The binder covered a surface made mostly of loops, with a short helical stretch and a few strand residues, on a VOC domain-containing protein from Bacteroidota. This patch mixed aromatic rings, acidic side chains and accessible backbone. The starting design, a 92-residue minibinder, met it mainly with two strands and their neighbouring loops.

Target sequence: MTNPVGWFDIYVSDIDRAKKFYQTVFNTQLTDLPAEWGKQSAFPADFEGLNISGALVEKADRVAGGNNTVVYFVSGDCVTEEARVEQAGGKVLRPKMSIGEFGFVSILQDTEGNTIGLHSRQ

Starting binder: MSYEEAKRIADRIYEEIKRRFGVLAIVQVIEKDGRIRVNVFGHPENPDIRGSTLKPRGDAYVLSFAYRDPETDRVTNYDIIVRGDRVEIERR

Modelled complex:
Amino acid sequence: MTNPVGWFDIYVSDIDRAKKFYQTVFNTQLTDLPAEWGKQSAFPADFEGLNISGALVEKADRVAGGNNTVVYFVSGDCVTEEARVEQAGGKVLRPKMSIGEFGFVSILQDTEGNTIGLHSRQ
Amino acid sequence: MSYEEAKRIADRIYEEIKRRFGVLAIVQVIEKDGRIRVNVFGHPENPDIRGSTLKPRGDAYVLSFAYRDPETDRVTNYDIIVRGDRVEIERR
């Protein structure tokens, strides 16, 4: 059995600006797709982990920001990523908060106006 | 394998998959803890590739992946074999 979610796109207005934010906050490198795919940059896949990935996508006919779907990124401890958000140009909308037995969440805004989440077990 | 070698190999793997199957795979080079990984996997617009990570085997590096033919729905396994700068894809 596999998860019903296998991929996500995050629409952005400026892919270089967005890449800088996500690479800084998550201390990772994204992979630019070939130009024939348009402006897309993929998050790393880790076959030892959840093995779900996605991309930042800049397309003229797609609106960035004001999203009504929130992607929650996996975190070892929400404060780790949270502490890098403002220097990367984003905002912490809701600092790390306990959700009881299910751990902790943090709600952030990226440089493109998208709301994203973090989830950690500690 | 150095990061620059991995990038060249990744580009060659991308082109070889495109040439052979007419599809655009995601080929990633990840550097973590002094280790270099080369991953191959599918984009949602080409979801018929299931990939893995390039691993050493003798004097070569090998990555196994599955390709699902969208016309026939048949799944076939392939190996990407890298020797120096040469990249070959073999059916299993």

Nothing was measured in the lab: the structures were predicted, and each effect was judged from the computed interface. Every design was built on, and compared with, the best one so far, the incumbent.

## Design 1: His43Lys + Gly51Lys

His43Lys + Gly51Lys was predicted to strengthen binding, and both loop mutations were carried forward. Lys43 kept the histidine's packing against target Trp37 and its hydrogen bond to target Gln40, and also reached target Trp7. Lys51 lay against target Phe47, which glycine had only grazed. Lysine plausibly suited this surface, offering a hydrocarbon stem to the rings and positive charge to an acidic neighbourhood, though neither mutation could be credited separately.

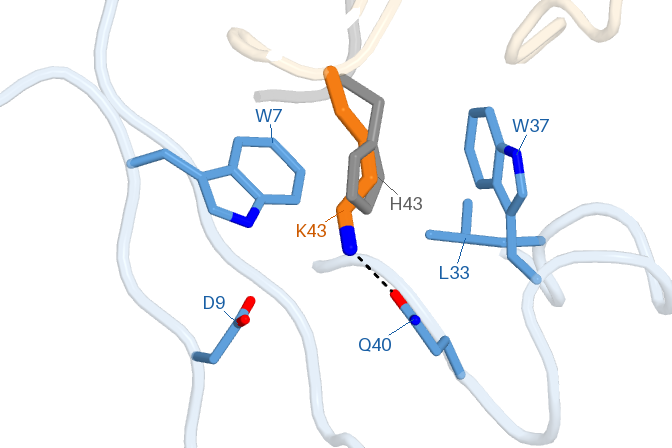
His43Lys, with the old side chain in gray, the new one in orange, and target Trp7, Asp9, Leu33, Trp37 and Gln40 in blue. Only one of the repeated predictions is pictured each time, with dashes for its possible hydrogen bonds; the description keeps to bonds found in a majority of the models.

## Design 2: Asn46His + Tyr67Phe

With Asn46His + Tyr67Phe, the modelled interaction got stronger, giving a new incumbent. Loop residue Asn46 had lacked a steady contact in the previous design, whereas His46 packed against target Trp37 and hydrogen-bonded to it. Nearby, binder Lys43 gained a salt bridge to target Asp9, although binder Glu45 also approached that like charge. Position 67, on the fourth strand, had no steady contact either way, so the histidine seemed the likelier contributor.

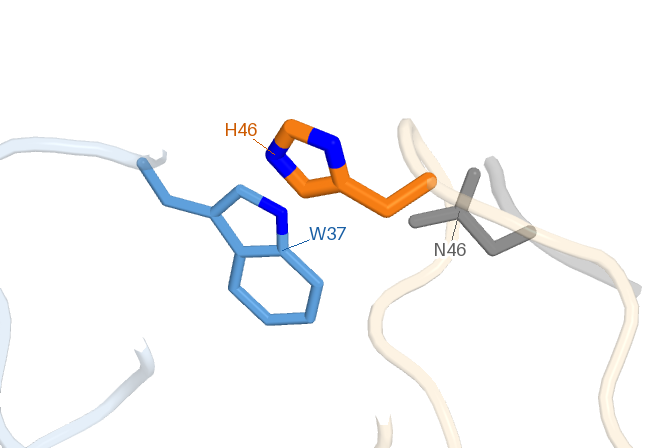
Asn46His beside target Trp37.

## Design 3: Ile30Val + Ala60Glu

Ile30Val + Ala60Glu left predicted binding about the same, and the incumbent stayed. On the first strand, valine rested on target Pro44 as isoleucine had, while position 60 engaged nothing consistently. Binder Arg37 gained contacts with target Ala45 and Asp46, and binder Lys55 paired with target Glu48. In exchange, binder Tyr14, Lys18 and Lys32 let go of target Pro34, Glu36 and Asp46, respectively. The gains and losses may have cancelled.

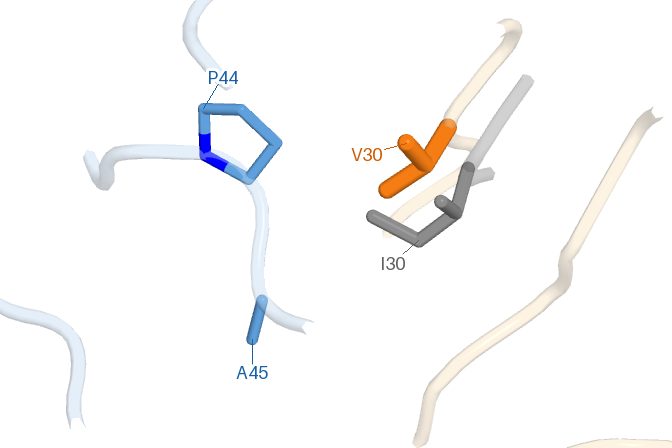
Ile30Val with target Pro44 and Ala45.

## Design 4: Lys32His + Phe41Leu

Predicted binding was weaker with Lys32His + Phe41Leu. From the second strand, Phe41 had spanned target Trp7, Ala45 and Phe47, but leucine reached only Phe47. On the first strand, His32 gave up the lysine's salt bridge to target Asp46. That bridge had also vanished in design 3 at no net cost, which pointed tentatively to the missing aromatic ring.

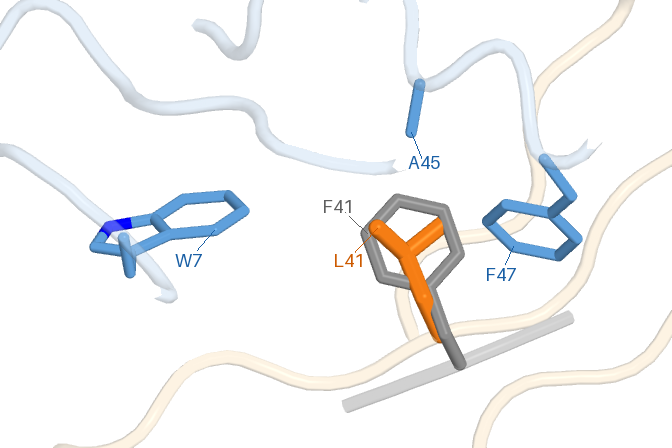
Phe41Leu among target Trp7, Ala45 and Phe47.

## Design 5: Arg37Tyr + Asn39Ser

Arg37Tyr + Asn39Ser made the modelled interaction much weaker. Both positions lay on the second strand, facing a target loop. Arg37 had formed salt bridges with target Asp46 and Glu48, and the neutral tyrosine found no lasting partner. Asn39 had hydrogen-bonded to the backbone of target Ala45 and packed against target Phe47, whereas serine, probably too short, merely brushed the ring. Either loss could have contributed.

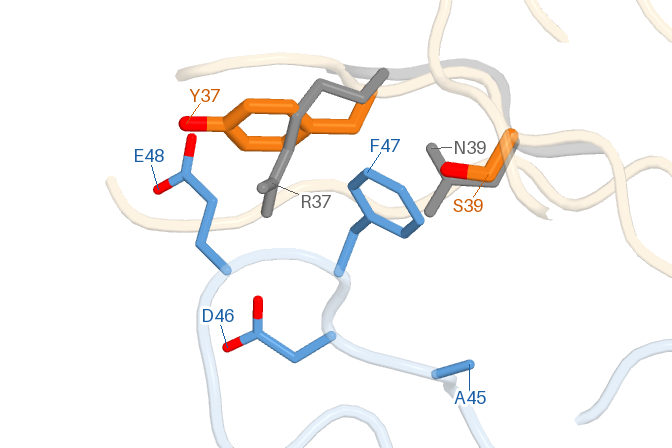
Arg37Tyr + Asn39Ser with target Ala45, Asp46, Phe47 and Glu48.

## Design 6: Leu24Glu + Lys43Glu

Leu24Glu + Lys43Glu was predicted to weaken binding greatly. The binder could not be placed reliably, so only the old contacts offered clues. Loop residue Leu24 had nestled against target Pro34, Glu36 and Trp37, and Lys43 had paired with target Asp9. Each glutamate would have brought negative charge close to a target acid, making repulsion a reasonable explanation.

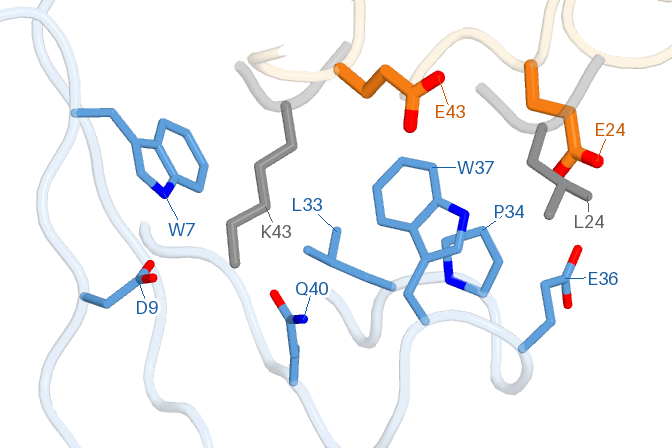
Leu24Glu + Lys43Glu with target residues including Asp9, Pro34, Glu36 and Trp37.

## Design 7: Ile30Val + Arg50Ser

Ile30Val + Arg50Ser gave stronger predicted binding and became the incumbent. Val30 still sat on target Pro44, and loop position 50 had no stable contact before or after. The exchanges seen in design 3 recurred, including a hydrogen bond from binder Arg37 to the backbone of target Ala45. Since both designs carried Val30, the difference presumably lay in having Ser50 or omitting Glu60, but the contacts did not explain it.

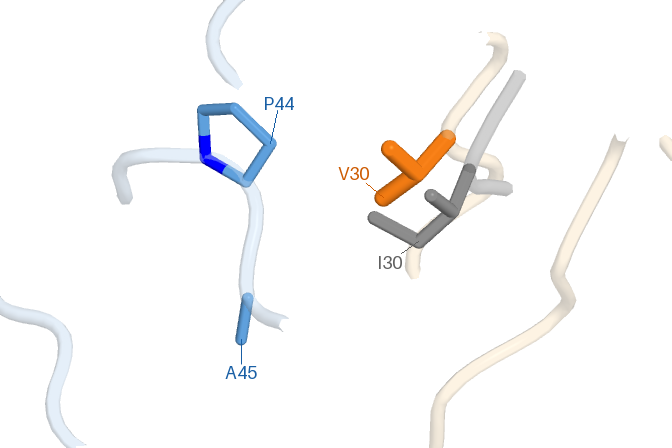
Ile30Val next to target Pro44 and Ala45.

## Design 8: Gln28Ser + Asn39Trp

The modelled interaction got far weaker with Gln28Ser + Asn39Trp, and no dependable binding arrangement emerged. Gln28, on the first strand, had hydrogen-bonded to target Thr31 and to the backbone of target Phe43 and Ala45. Binder Asn39 had held the same stretch of backbone. Serine probably could not span the gap, while tryptophan replaced a compact amide with a ring that may not have fitted.

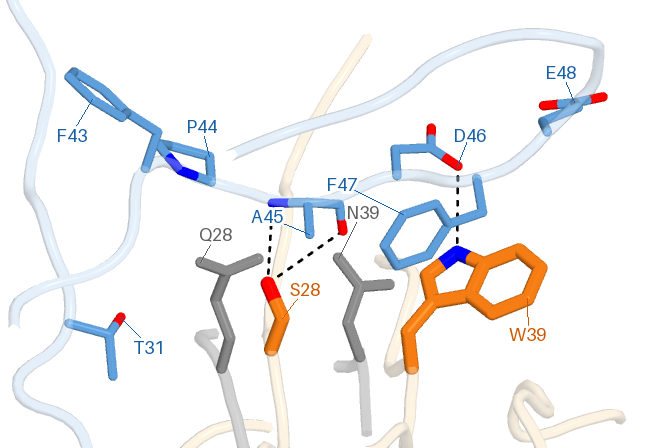
Gln28Ser + Asn39Trp with target Thr31 and the target loop from Phe43 to Glu48.

## Design 9: Gln28Trp + Phe41Trp

For Gln28Trp + Phe41Trp, predicted binding was much weaker. Trp28 packed against target Trp7, Ala42, Ala45 and Phe47 and kept the bond to the target's Phe43 backbone, but lost the hydrogen bonds to Thr31 and Ala45. Trp41 retained target Trp7 without Phe47, and binder Lys43 parted from target Asp9. The added bulk apparently disturbed the polar fit more than the new packing could repay.

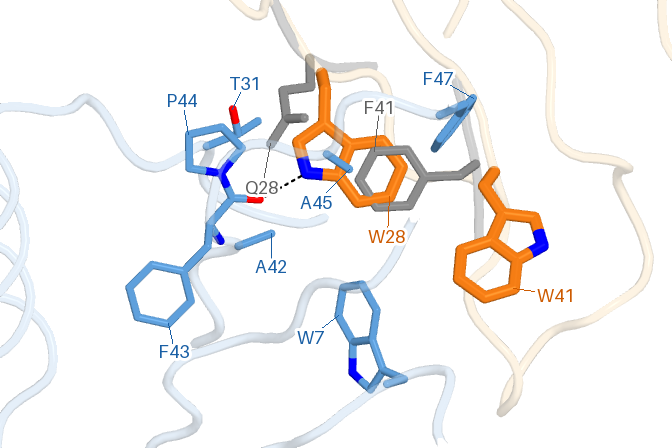
Gln28Trp + Phe41Trp with target residues including Trp7, Thr31, Phe43, Ala45 and Phe47.

## Design 10: Leu24Arg + His46Phe

Leu24Arg + His46Phe weakened the modelled interaction. Both new side chains still touched target Trp37, but Arg24 lost the leucine's packing with target Pro34 and Glu36 and formed no salt bridge in return. Phe46 supplied a ring without the nitrogens that let histidine hydrogen-bond to the tryptophan. Positive charge and aromatic character, it seemed, were not useful at every position.

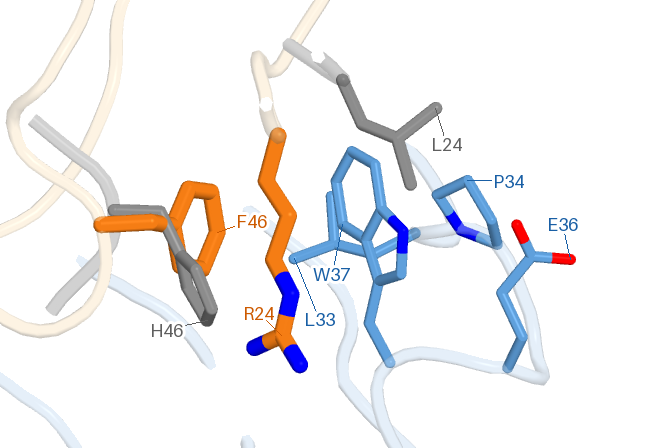
Leu24Arg + His46Phe around target Leu33, Pro34, Glu36 and Trp37.

## Design 11: Asn39Ile + Lys43Phe

Asn39Ile + Lys43Phe was predicted to weaken binding sharply, leaving the binder's placement uncertain. Isoleucine's side chain could not reproduce the hydrogen bond to the backbone of target Ala45, and phenylalanine had nothing polar to offer target Asp9 or Gln40. Although both positions bordered target rings, hydrophobic surface was probably a poor substitute for at least one of these polar groups.

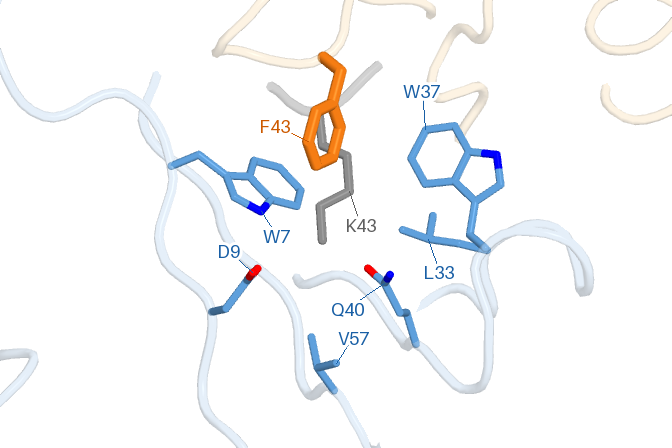
Lys43Phe with target residues including Trp7, Asp9, Trp37 and Gln40.

## Design 12: Ala25Tyr + Gln28Ser

Predicted binding became far weaker with Ala25Tyr + Gln28Ser. In the loop, Tyr25 only skimmed target Pro34 and Trp37, as alanine had. Ser28 lost the glutamine's hydrogen bonds and scarcely reached target Thr31, Pro44 and Ala45, while binder Arg37 slipped off the target backbone. Shortening position 28 looked like the main cause, though the tyrosine could not be excluded.

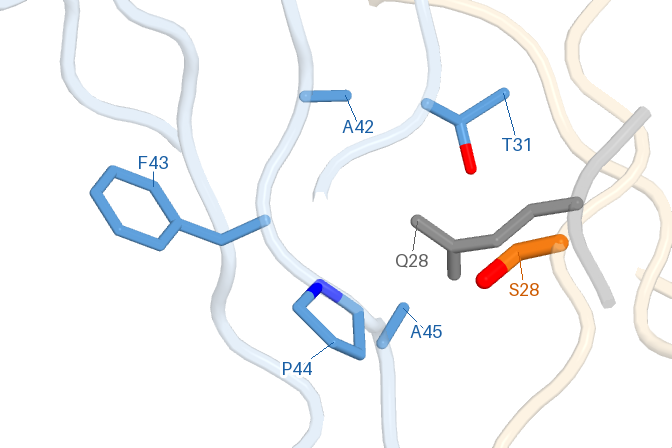
Gln28Ser facing target Thr31, Ala42, Phe43, Pro44 and Ala45.

## Design 13: Phe21Leu + Asp48Glu

Phe21Leu + Asp48Glu strengthened the modelled interaction, and both mutations joined the incumbent. Neither binder position, 21 in the first helix or 48 in a loop, made steady contact with the target before or after. The only contact change was the loss of a hydrogen bond from binder Lys51 to the backbone of target Asn51, which left the improvement unexplained.

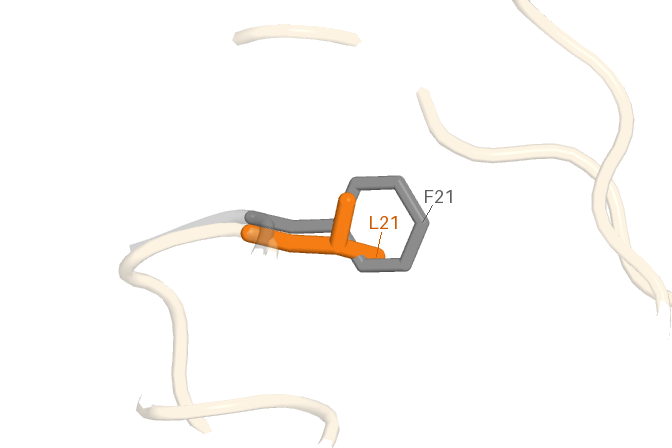
Phe21Leu, with no target residue near enough to be drawn.

## Design 14: Ala25Val + Lys43Gln

With Ala25Val + Lys43Gln, predicted binding was much weaker. Val25 remained at the fringe of target Pro34 and Trp37. Gln43 preserved the packing with target Trp7 and Trp37 and the hydrogen bond to target Gln40, and even added target Leu33. Being neutral, however, it lost the salt bridge to target Asp9, and binder His46 also lost its hydrogen bond to target Trp37. This suggested that the lysine's charge mattered beyond its packing, although the valine may have shared the blame.

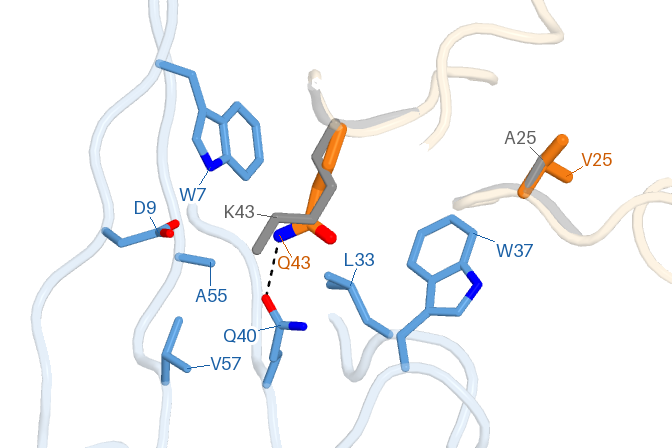
Ala25Val + Lys43Gln with target residues including Trp7, Asp9, Leu33, Trp37 and Gln40.

## Design 15: Leu24Glu + Gln28Leu

Leu24Glu + Gln28Leu greatly weakened the modelled interaction, and the complex had no trustworthy geometry. Glu24 again put an acid where leucine had packed beside target Glu36. Leu28 was roughly the size of glutamine, but its side chain could not hydrogen-bond to target Thr31 or the loop backbone. The polarity was plausibly mismatched at both sites.

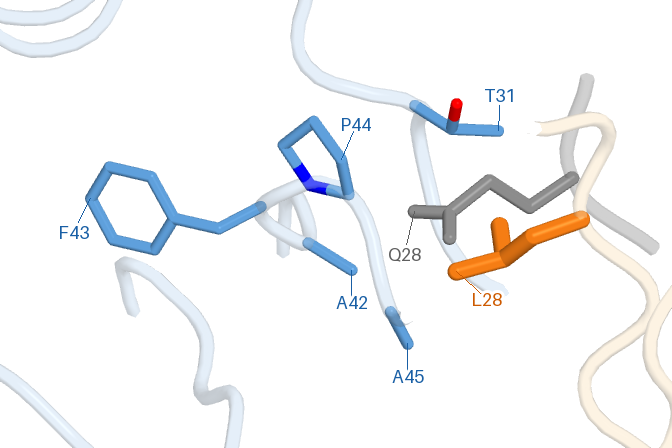
Gln28Leu with target Thr31, Ala42, Phe43, Pro44 and Ala45.

## Design 16: Ile26Val + Asn39Gly

Ile26Val + Asn39Gly was predicted to weaken binding. On the first strand, Val26 maintained the packing with target Leu33 and Trp37. Gly39 lost the bond to the backbone of target Ala45 and most of its contact with target Phe47. Other binder residues adjusted, with Val30 reaching that ring as Lys51 left it, and Lys32 and Arg37 gaining salt bridges. These additions apparently failed to make up for the missing asparagine side chain.

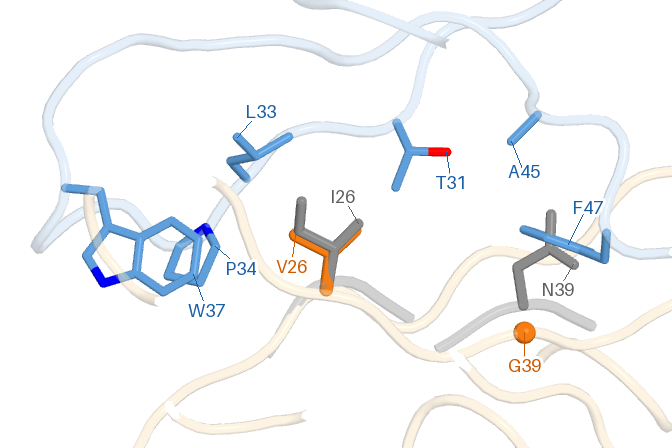
Ile26Val + Asn39Gly with target residues including Leu33, Trp37, Ala45 and Phe47.

## Design 17: Phe41Gln + His46Asp

The modelled interaction got weaker with Phe41Gln + His46Asp. Gln41 still met target Phe47 but no longer covered target Trp7, and Asp46 lost both the packing and the hydrogen bond with target Trp37. Each tryptophan had thus lost a neighbouring ring, a likely cost given how well broad, flat side chains pack against an indole.

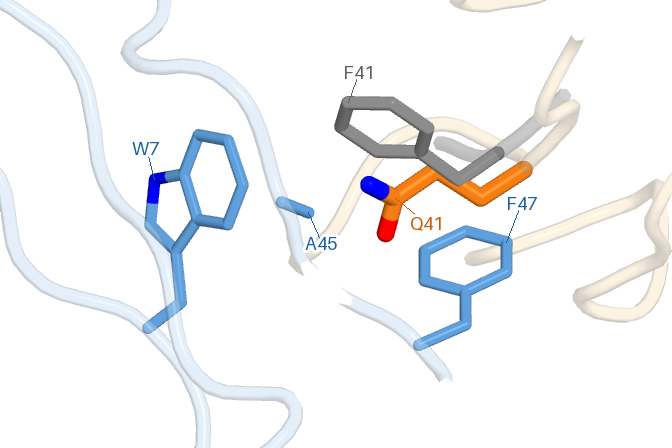
Phe41Gln beside target Trp7, Ala45 and Phe47.

## Design 18: His46Asn + Lys51Gly

His46Asn + Lys51Gly, which restored two starting residues, gave weaker predicted binding. Asn46 touched target Trp37 without hydrogen-bonding to it. Lys51 had lain against target Phe47 and hydrogen-bonded to target Asn51, whereas glycine hardly reached the ring. The result supported keeping His46 and Lys51 as a pair, without showing how much each contributed.

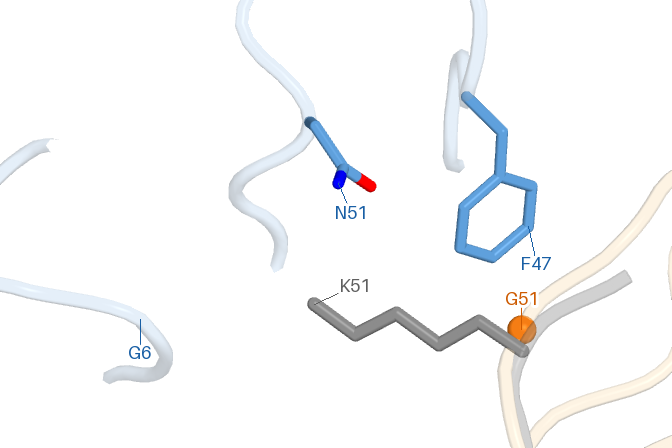
Lys51Gly with target Gly6, Phe47 and Asn51.

## The final incumbent

Design 13 was the best overall, with a confidently modelled interface and much stronger predicted binding than the start. It carried Phe21Leu + Ile30Val + His43Lys + Asn46His + Asp48Glu + Arg50Ser + Gly51Lys + Tyr67Phe.

Final binder: MSYEEAKRIADRIYEEIKRRLGVLAIVQVVEKDGRIRVNVFGKPEHPEISKSTLKPRGDAYVLSFAFRDPETDRVTNYDIIVRGDRVEIERR

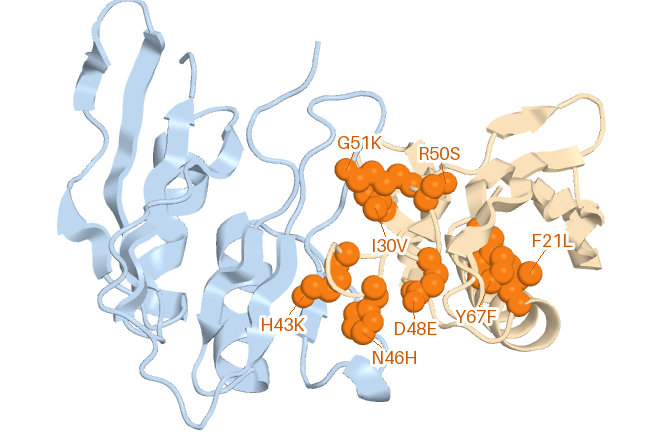
The whole final complex, with the target in pale blue, the binder in pale orange and side chains that differ from the start as orange spheres.

## What the target wanted

Because mutations came in pairs, the preferences at single positions remained inferences. Along the target loop from Phe43 to Glu48, the predictions favored binder side chains able to hydrogen-bond to backbone, especially the amides of Gln28 and Asn39. Binder Arg37 and Lys55 added positive charge near target Asp46 and Glu48.

Around the target's rings, they favored Phe41 between target Trp7 and Phe47, and an aliphatic Leu24 against target Pro34 and Trp37. They also favored binder residues that combined packing with a polar bond: Lys43 reaching past the tryptophans to target Asp9, His46 on target Trp37, and Lys51 across target Phe47 to Asn51. Binder Ile26 and Val30 completed the hydrophobic packing, with isoleucine also fitting at position 30.

The predictions argued against acids at binder positions 24, 43 and 46, against removing the positive charge at 37 or 43, and against replacing Phe41 with either a nonaromatic side chain or a larger ring. Every design that exchanged Gln28 or Asn39 for something shorter, bulkier or purely hydrophobic was predicted to bind more weakly.